Client: The site on this Kutzneria CSD domain-containing protein mixes aromatic and aliphatic side chains with polar, charged loops. How can a binder cover the oily parts without stranding polar groups?

The target is: MAEGTVTWWHGGKGYGFVCPDGGGPDLTVYFTQLRDGLTKLVQGDRVSYELVTTSKGPLVVNVRTAVDHERK

The starting 81-residue minibinder is: MSREEIIERIKKAVREEVEGGEKVIREIEKLLEKGLSEEEIFKEALKVMMKHLSMEEIGEVFHKLYDENPKFLEYFAFIFN

Predicted structure:
């Protein structure tokens, strides 16, 4: 499980990018991998996610709102 | 997994997650009449869903598919490489 910040989201196409906290290039996130009722992301959002190795490379899955930094 | 099983699982997920998904189900079922591969049939089914369903509805269908069989993640990766 990792955390990162949403850098960009295209609501019409249903994908965007997340910048990992640990560094490295931005990761592509598709709307089909959003969990907990999420249907879109917003630039600046904090998220948690998992990486799964596929035949086409790593895929971001199980994207959720990161709650450790929010007290609500 | 056979093409028939892929289609049946998708149809059931749509029926359970989408109100009024009968049109989509009929369109997806017709894909079995074509000589499509497992990956092609999944890709074509996604196209049918995108024509008729919201991204929210499609997401719920895919979550059900992924939870039941993670091989659907491989099919998805071929579409959005």

Consultant: Structures and binding effects alike are computed predictions, with nothing measured. Each variant is compared with the parent, the best design so far.

Client: What about F76L+A77F, in binder helix 5?

Consultant: The start has no reliable placement, so its contacts are unknown. This variant is computed to be unfavorable and remains unplaced, leaving no structural explanation.

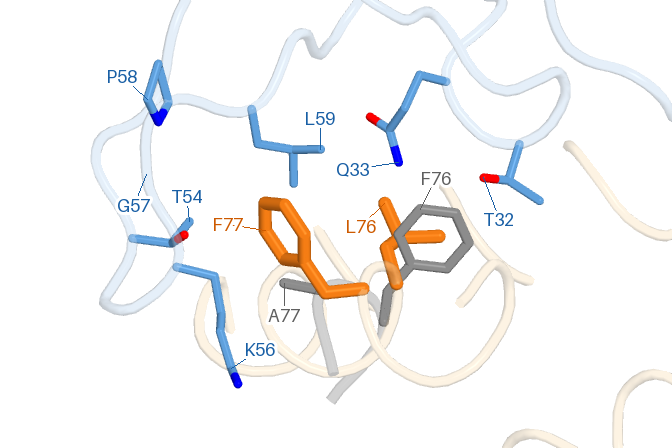
F76L+A77F near target T32, T54 and K56, with old side chains gray, new ones orange and target residues blue. Throughout, dashed lines are the polar contacts of just the one model drawn; the text goes by what most predictions agree on, which may be fewer bonds.

Client: And F62W+H63F, in helix 4, also without known contacts?

Consultant: It is computed to be unfavorable. The larger rings establish no convincing interface.

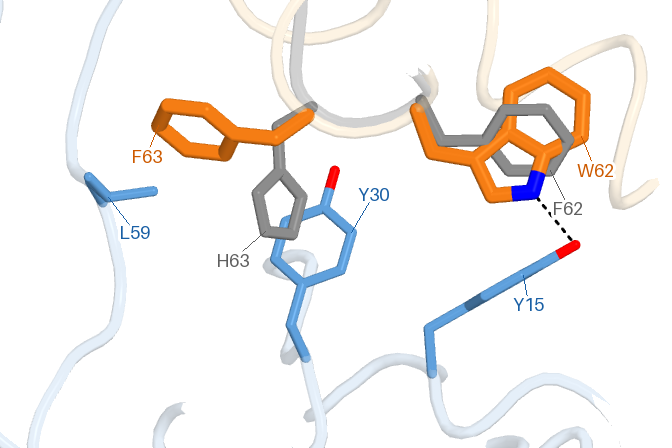
F62W+H63F near target Y15, Y30 and L59, with the old binder superimposed on the new pose.

Client: How does L46F+I58V+G59N fare against that unplaced start?

Consultant: It is computed to be favorable and becomes the parent. Binder F46 meets target T32, and V58 meets target F31. Binder N59 touches both and hydrogen-bonds to the target F31 backbone. Packing combined with a directional bond may settle the orientation, though no edit is isolated.

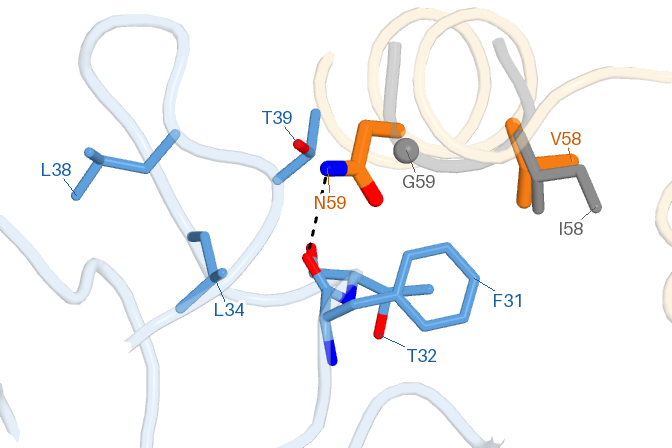
I58V+G59N near target F31, T32 and L34.

Client: H63E+Y66P? Binder H63 bonds to the backbone of target T32 and L34 and touches R35; binder Y66 grazes target R35, V52, V61 and N62.

Consultant: That is computed to be strongly unfavorable, and the placement becomes uncertain. Proline probably disrupts helix 4, while glutamate cannot donate hydrogen bonds as histidine can.

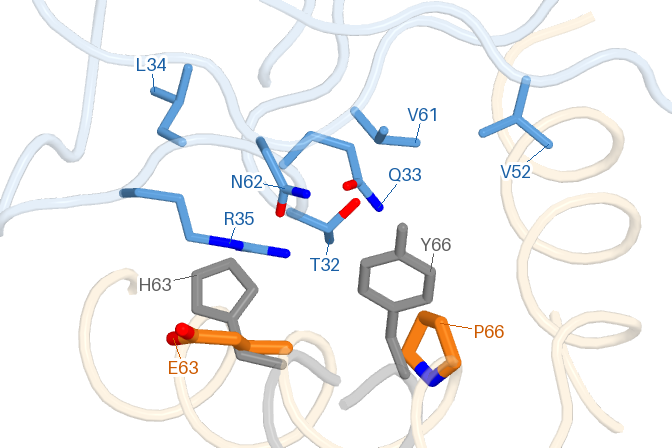
H63E+Y66P near target T32, L34 and R35.

Client: M55V+N59L+F78N? Binder M55 and N59 engage target F31, and binder F78 lies against target K56.

Consultant: The combination is computed to be unfavorable, with no dependable interface. Leucine cannot make asparagine's side-chain hydrogen bond, one plausible cause.

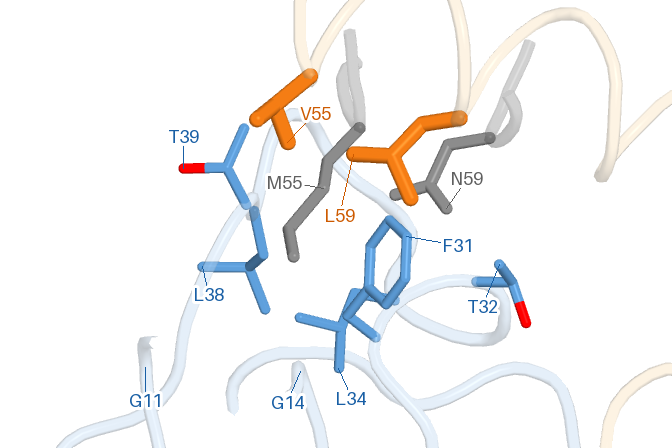
M55V+N59L near target F31, T32 and L34.

Client: F76A+F78R removes rings that rest on target Y30 and T32, and on target K56, respectively. What follows?

Consultant: It is computed to be roughly neutral, so the parent stays. Binder A76 loses contact, but R78 keeps target K56 and hydrogen-bonds to target S55. Binder Y66 gains target T32, and the binder F80 backbone bonds to target Y30. Gains may offset losses.

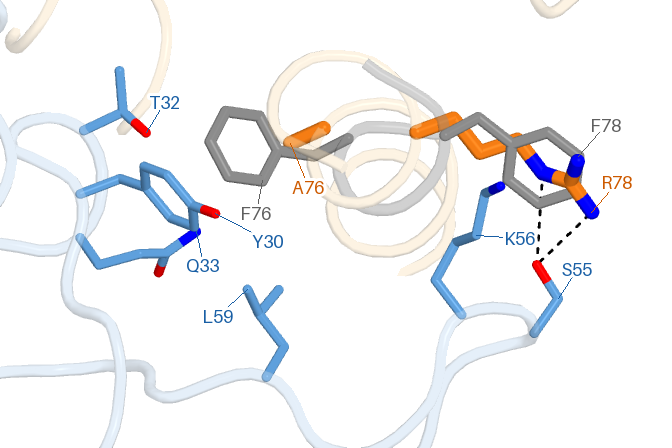
F76A+F78R near target Y30, T32, S55 and K56.

Client: L73K+F78S? Binder L73 sits on target V52, L59 and V61, and binder F78 on target K56.

Consultant: This is computed to be strongly unfavorable. No clear placement survives, plausibly because lysine brings charge to a hydrophobic patch and serine offers little packing surface.

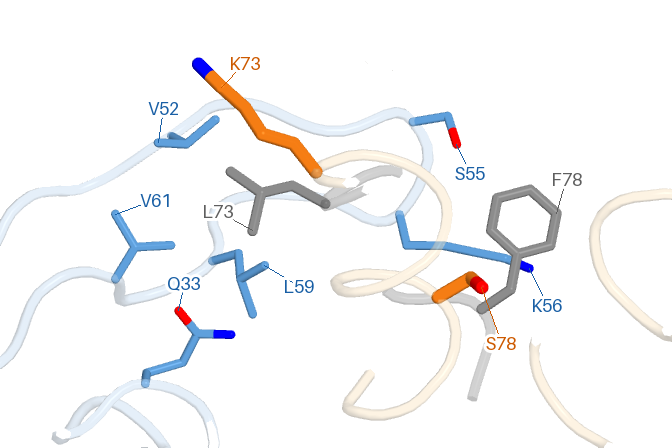
L73K+F78S superimposed on the earlier pose, near target V52, K56, L59 and V61.

Client: What of K51F+H63N? Binder K51 has no lasting contact, while H63 engages target T32, L34 and R35.

Consultant: Computed to be strongly favorable, this becomes the parent. Binder N63 hydrogen-bonds to target R35 and the L34 backbone, and binder M55 gains target K13. A compact amide seems to suit this loop, although binder F51, still without steady contact, could contribute indirectly.

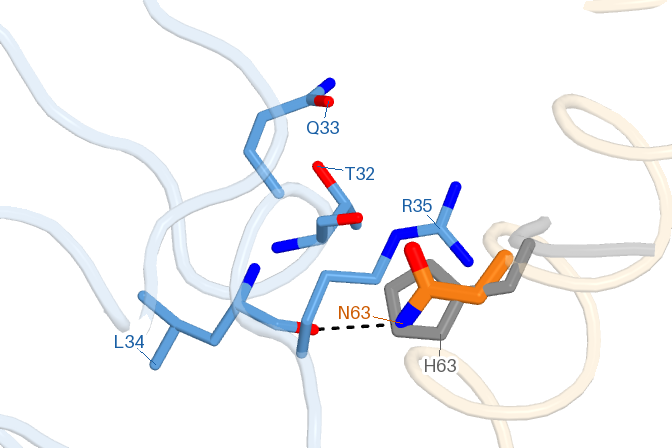
H63N near target L34 and R35.

Client: F76Y+F78L+N81D? Binder F76 covers target Y30, T32 and L59; the other two touch target K56.

Consultant: The set is computed to be strongly unfavorable. Binder Y76 only brushes target Q33 and L59, and binder D81 disengages, though L78 keeps its partner. Binder L73 gains packing on target V52, but binder Y66 loses its bond to target Q33. The added hydroxyl may shift the fit.

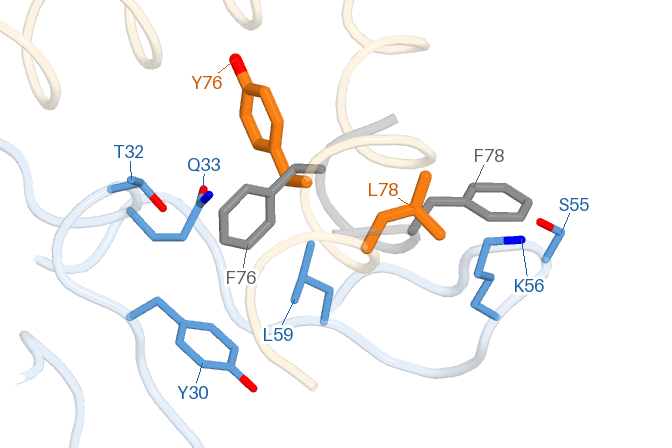
F76Y+F78L near target Y30, Q33 and K56.

Client: G20N+N59A+Y66V? Binder G20 has no steady partner, N59 bonds to the target backbone at F31 and L34, and binder Y66 to target Q33.

Consultant: It is computed to be strongly unfavorable and cannot be placed reliably. Losing the binder N59 amide is again a suspect, though valine also suits helices poorly.

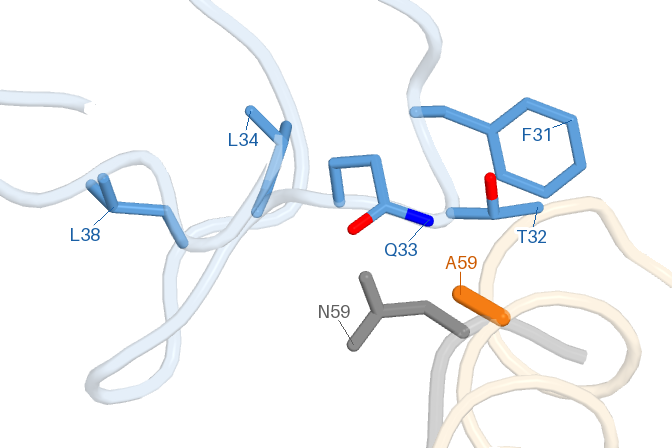
N59A near target F31 and L34.

Client: N63M+F76V? Binder N63 holds target L34 and R35, while binder F76 covers target Y30, T32 and L59.

Consultant: This pair is computed to be strongly unfavorable, leaving no defined interface. Methionine cannot reproduce the amide's hydrogen bonds, which likely matters.

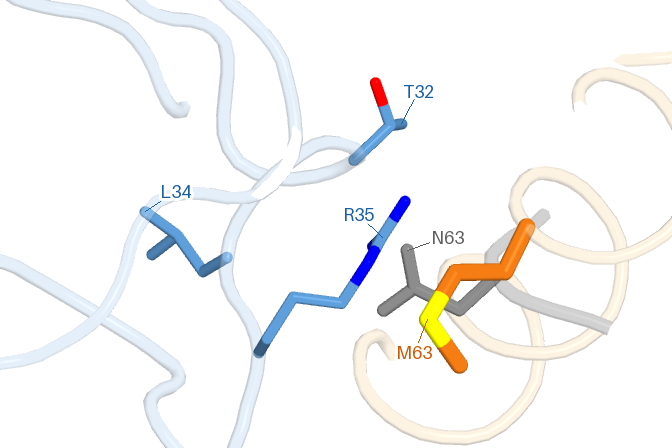
N63M near target L34 and R35.

Client: D67S+A77D? Binder D67 forms a salt bridge with target R35, and binder A77 nestles against target T54 and K56.

Consultant: Together they are computed to be strongly unfavorable, with the placement unresolved. Serine cannot keep the salt bridge, and aspartate may be costly to bury, even near lysine.

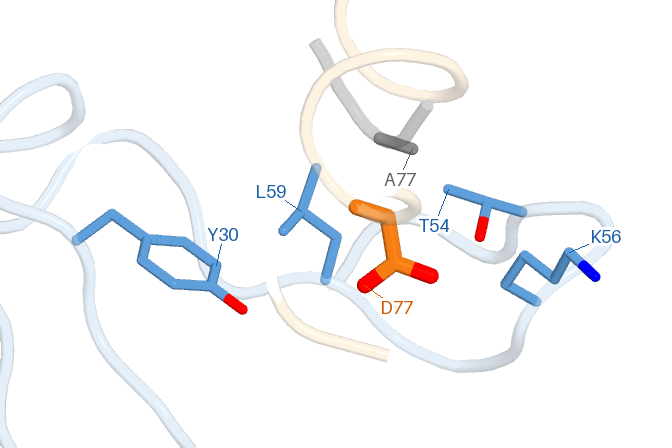
A77D near target T54 and K56.

Client: And A77D+F78L, which leaves that bridge alone? Both old residues touch target K56, the alanine also target T54.

Consultant: It too is computed to be strongly unfavorable and lacks a settled pose. Suspicion falls on the shared aspartate, although F78L also appears in another unfavorable variant.

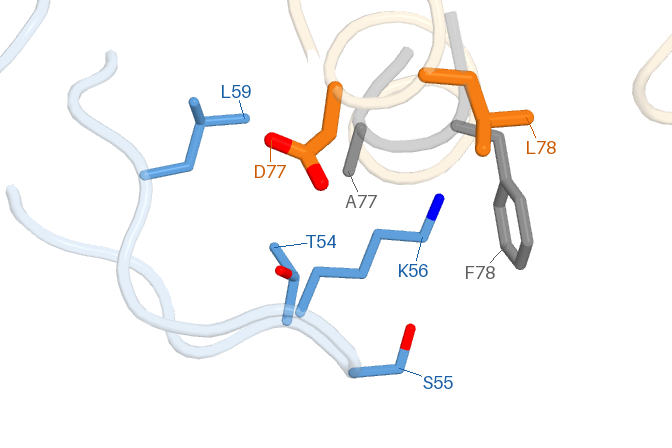
A77D+F78L near target T54, S55 and K56.

Client: F46H+F76S? Binder F46 skims target T32, and binder F76 contacts target Y30, T32 and L59.

Consultant: The result is computed to be strongly unfavorable, with no trustworthy placement. Two polar replacements may remove hydrophobic support from the interface or the binder's own fold.

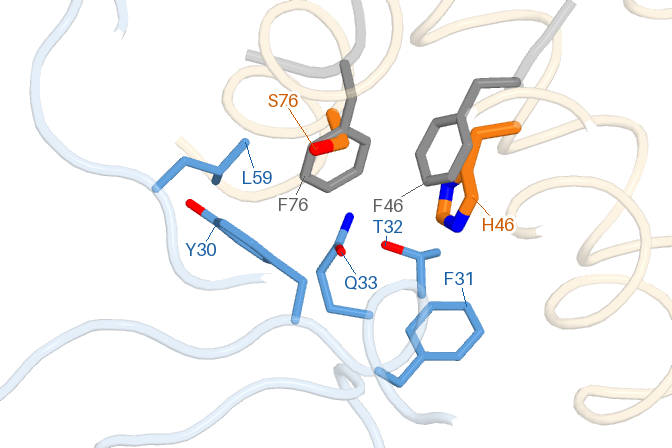
F46H+F76S near target Y30, T32 and L59.

Client: K12R+Y66A? Binder K12 makes no steady contact; Y66 touches and hydrogen-bonds to target Q33.

Consultant: This is computed to be favorable, and both edits carry forward. Neither new residue holds the target, but binder F46 now rests on target T32. Alanine may help the helix, though contacts alone explain little.

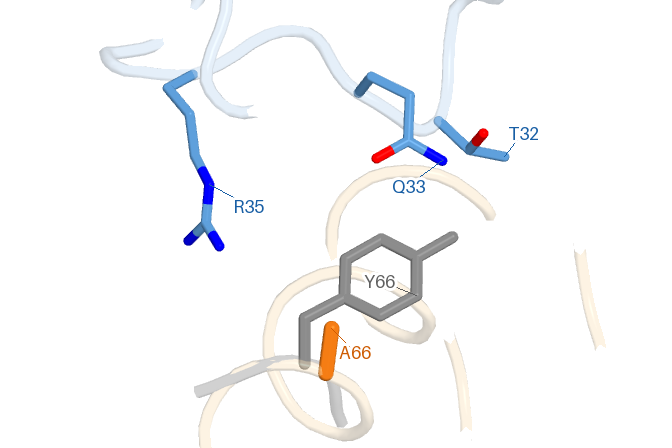
Y66A near target T32, Q33 and R35.

Client: V58T+N63Q+A77Y? In order, the old residues meet target F31, target L34 and R35, and target T54 and K56.

Consultant: That variant is computed to be strongly unfavorable, and its contacts are uncertain. Threonine adds polarity beside a ring, glutamine may overreach, and tyrosine may crowd the target loop.

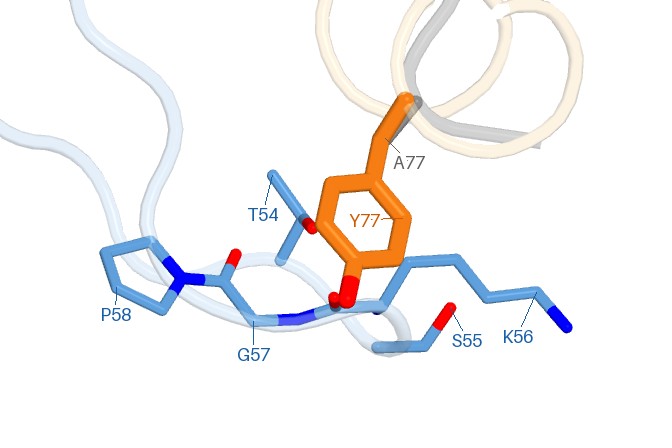
A77Y superimposed on the earlier pose, near target T54, S55 and K56.

Client: E56K+F76M? Binder E56 touches target T39, and binder F76 still covers target Y30, T32 and L59.

Consultant: The pair is computed to be favorable and becomes the parent. Binder K56 keeps target T39, binder M76 merely grazes target Q33, and binder F46 loses target T32. These sparser contacts do not explain the gain.

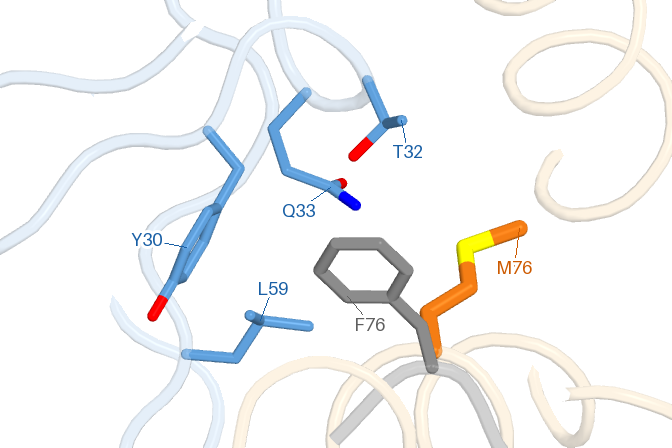
F76M near target Y30, T32, Q33 and L59.

Client: M55N+A77I? Binder M55 leans on target F31, and binder A77 on target T54 and K56.

Consultant: It is computed to be strongly unfavorable, without a credible pose. Asparagine probably covers the ring poorly, and branched isoleucine may not fit where alanine does.

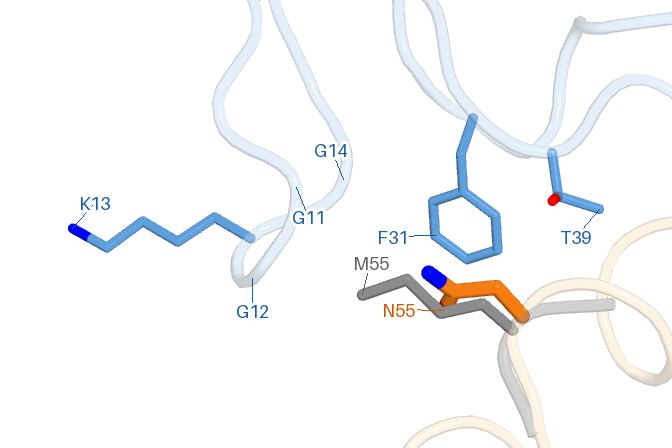
M55N superimposed on the earlier pose, near target K13, F31 and T39.

Client: Which design is best overall?

Consultant: The one carrying K12R+L46F+K51F+E56K+I58V+G59N+H63N+Y66A+F76M. It is computed to be strongly favorable relative to the start, with a confidently predicted interface.

Its sequence is: MSREEIIERIKRAVREEVEGGEKVIREIEKLLEKGLSEEEIFKEAFKVMMFHLSMKEVNEVFNKLADENPKFLEYMAFIFN

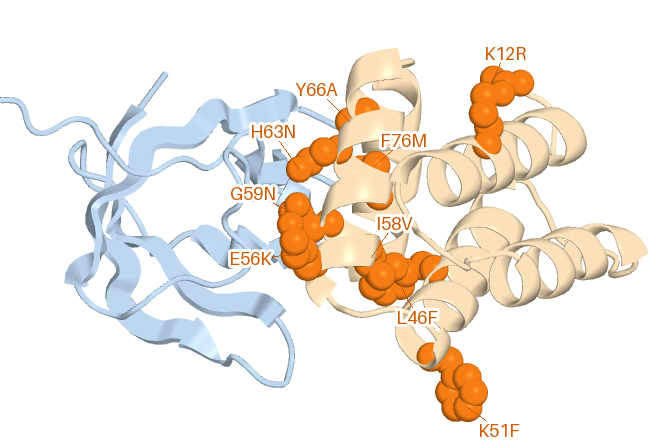
The final complex, with the target pale blue, the binder pale orange and side chains differing from the start as orange spheres.

Client: So what does this target want from a binder?

Consultant: The predictions favor hydrophobic packing beside short polar side chains. Binder M50, M55 and V58 gather around target F31, and binder F62 covers target T32. Asparagines at binder 59 and 63 hydrogen-bond to the target backbone at F31 and L34, while acidic binder D67 pairs with target R35.

Along helix 5, they favor leucine at binder 73 for target V52, L59 and V61, and a small alanine at binder 77 against target T54 and K56. Binder E74 bonds to target S55, binder F78 and N81 meet target K56, and binder F80 covers target Y30 and T32. Binder positions 66 and 76 need not be aromatic.

They argue against bulk or charge at binder 77, charge at 73, replacing either asparagine at 59 or 63, polar substitutes at 55 or 58, and proline within helix 4. Since every variant combines edits, each of these preferences remains an inference.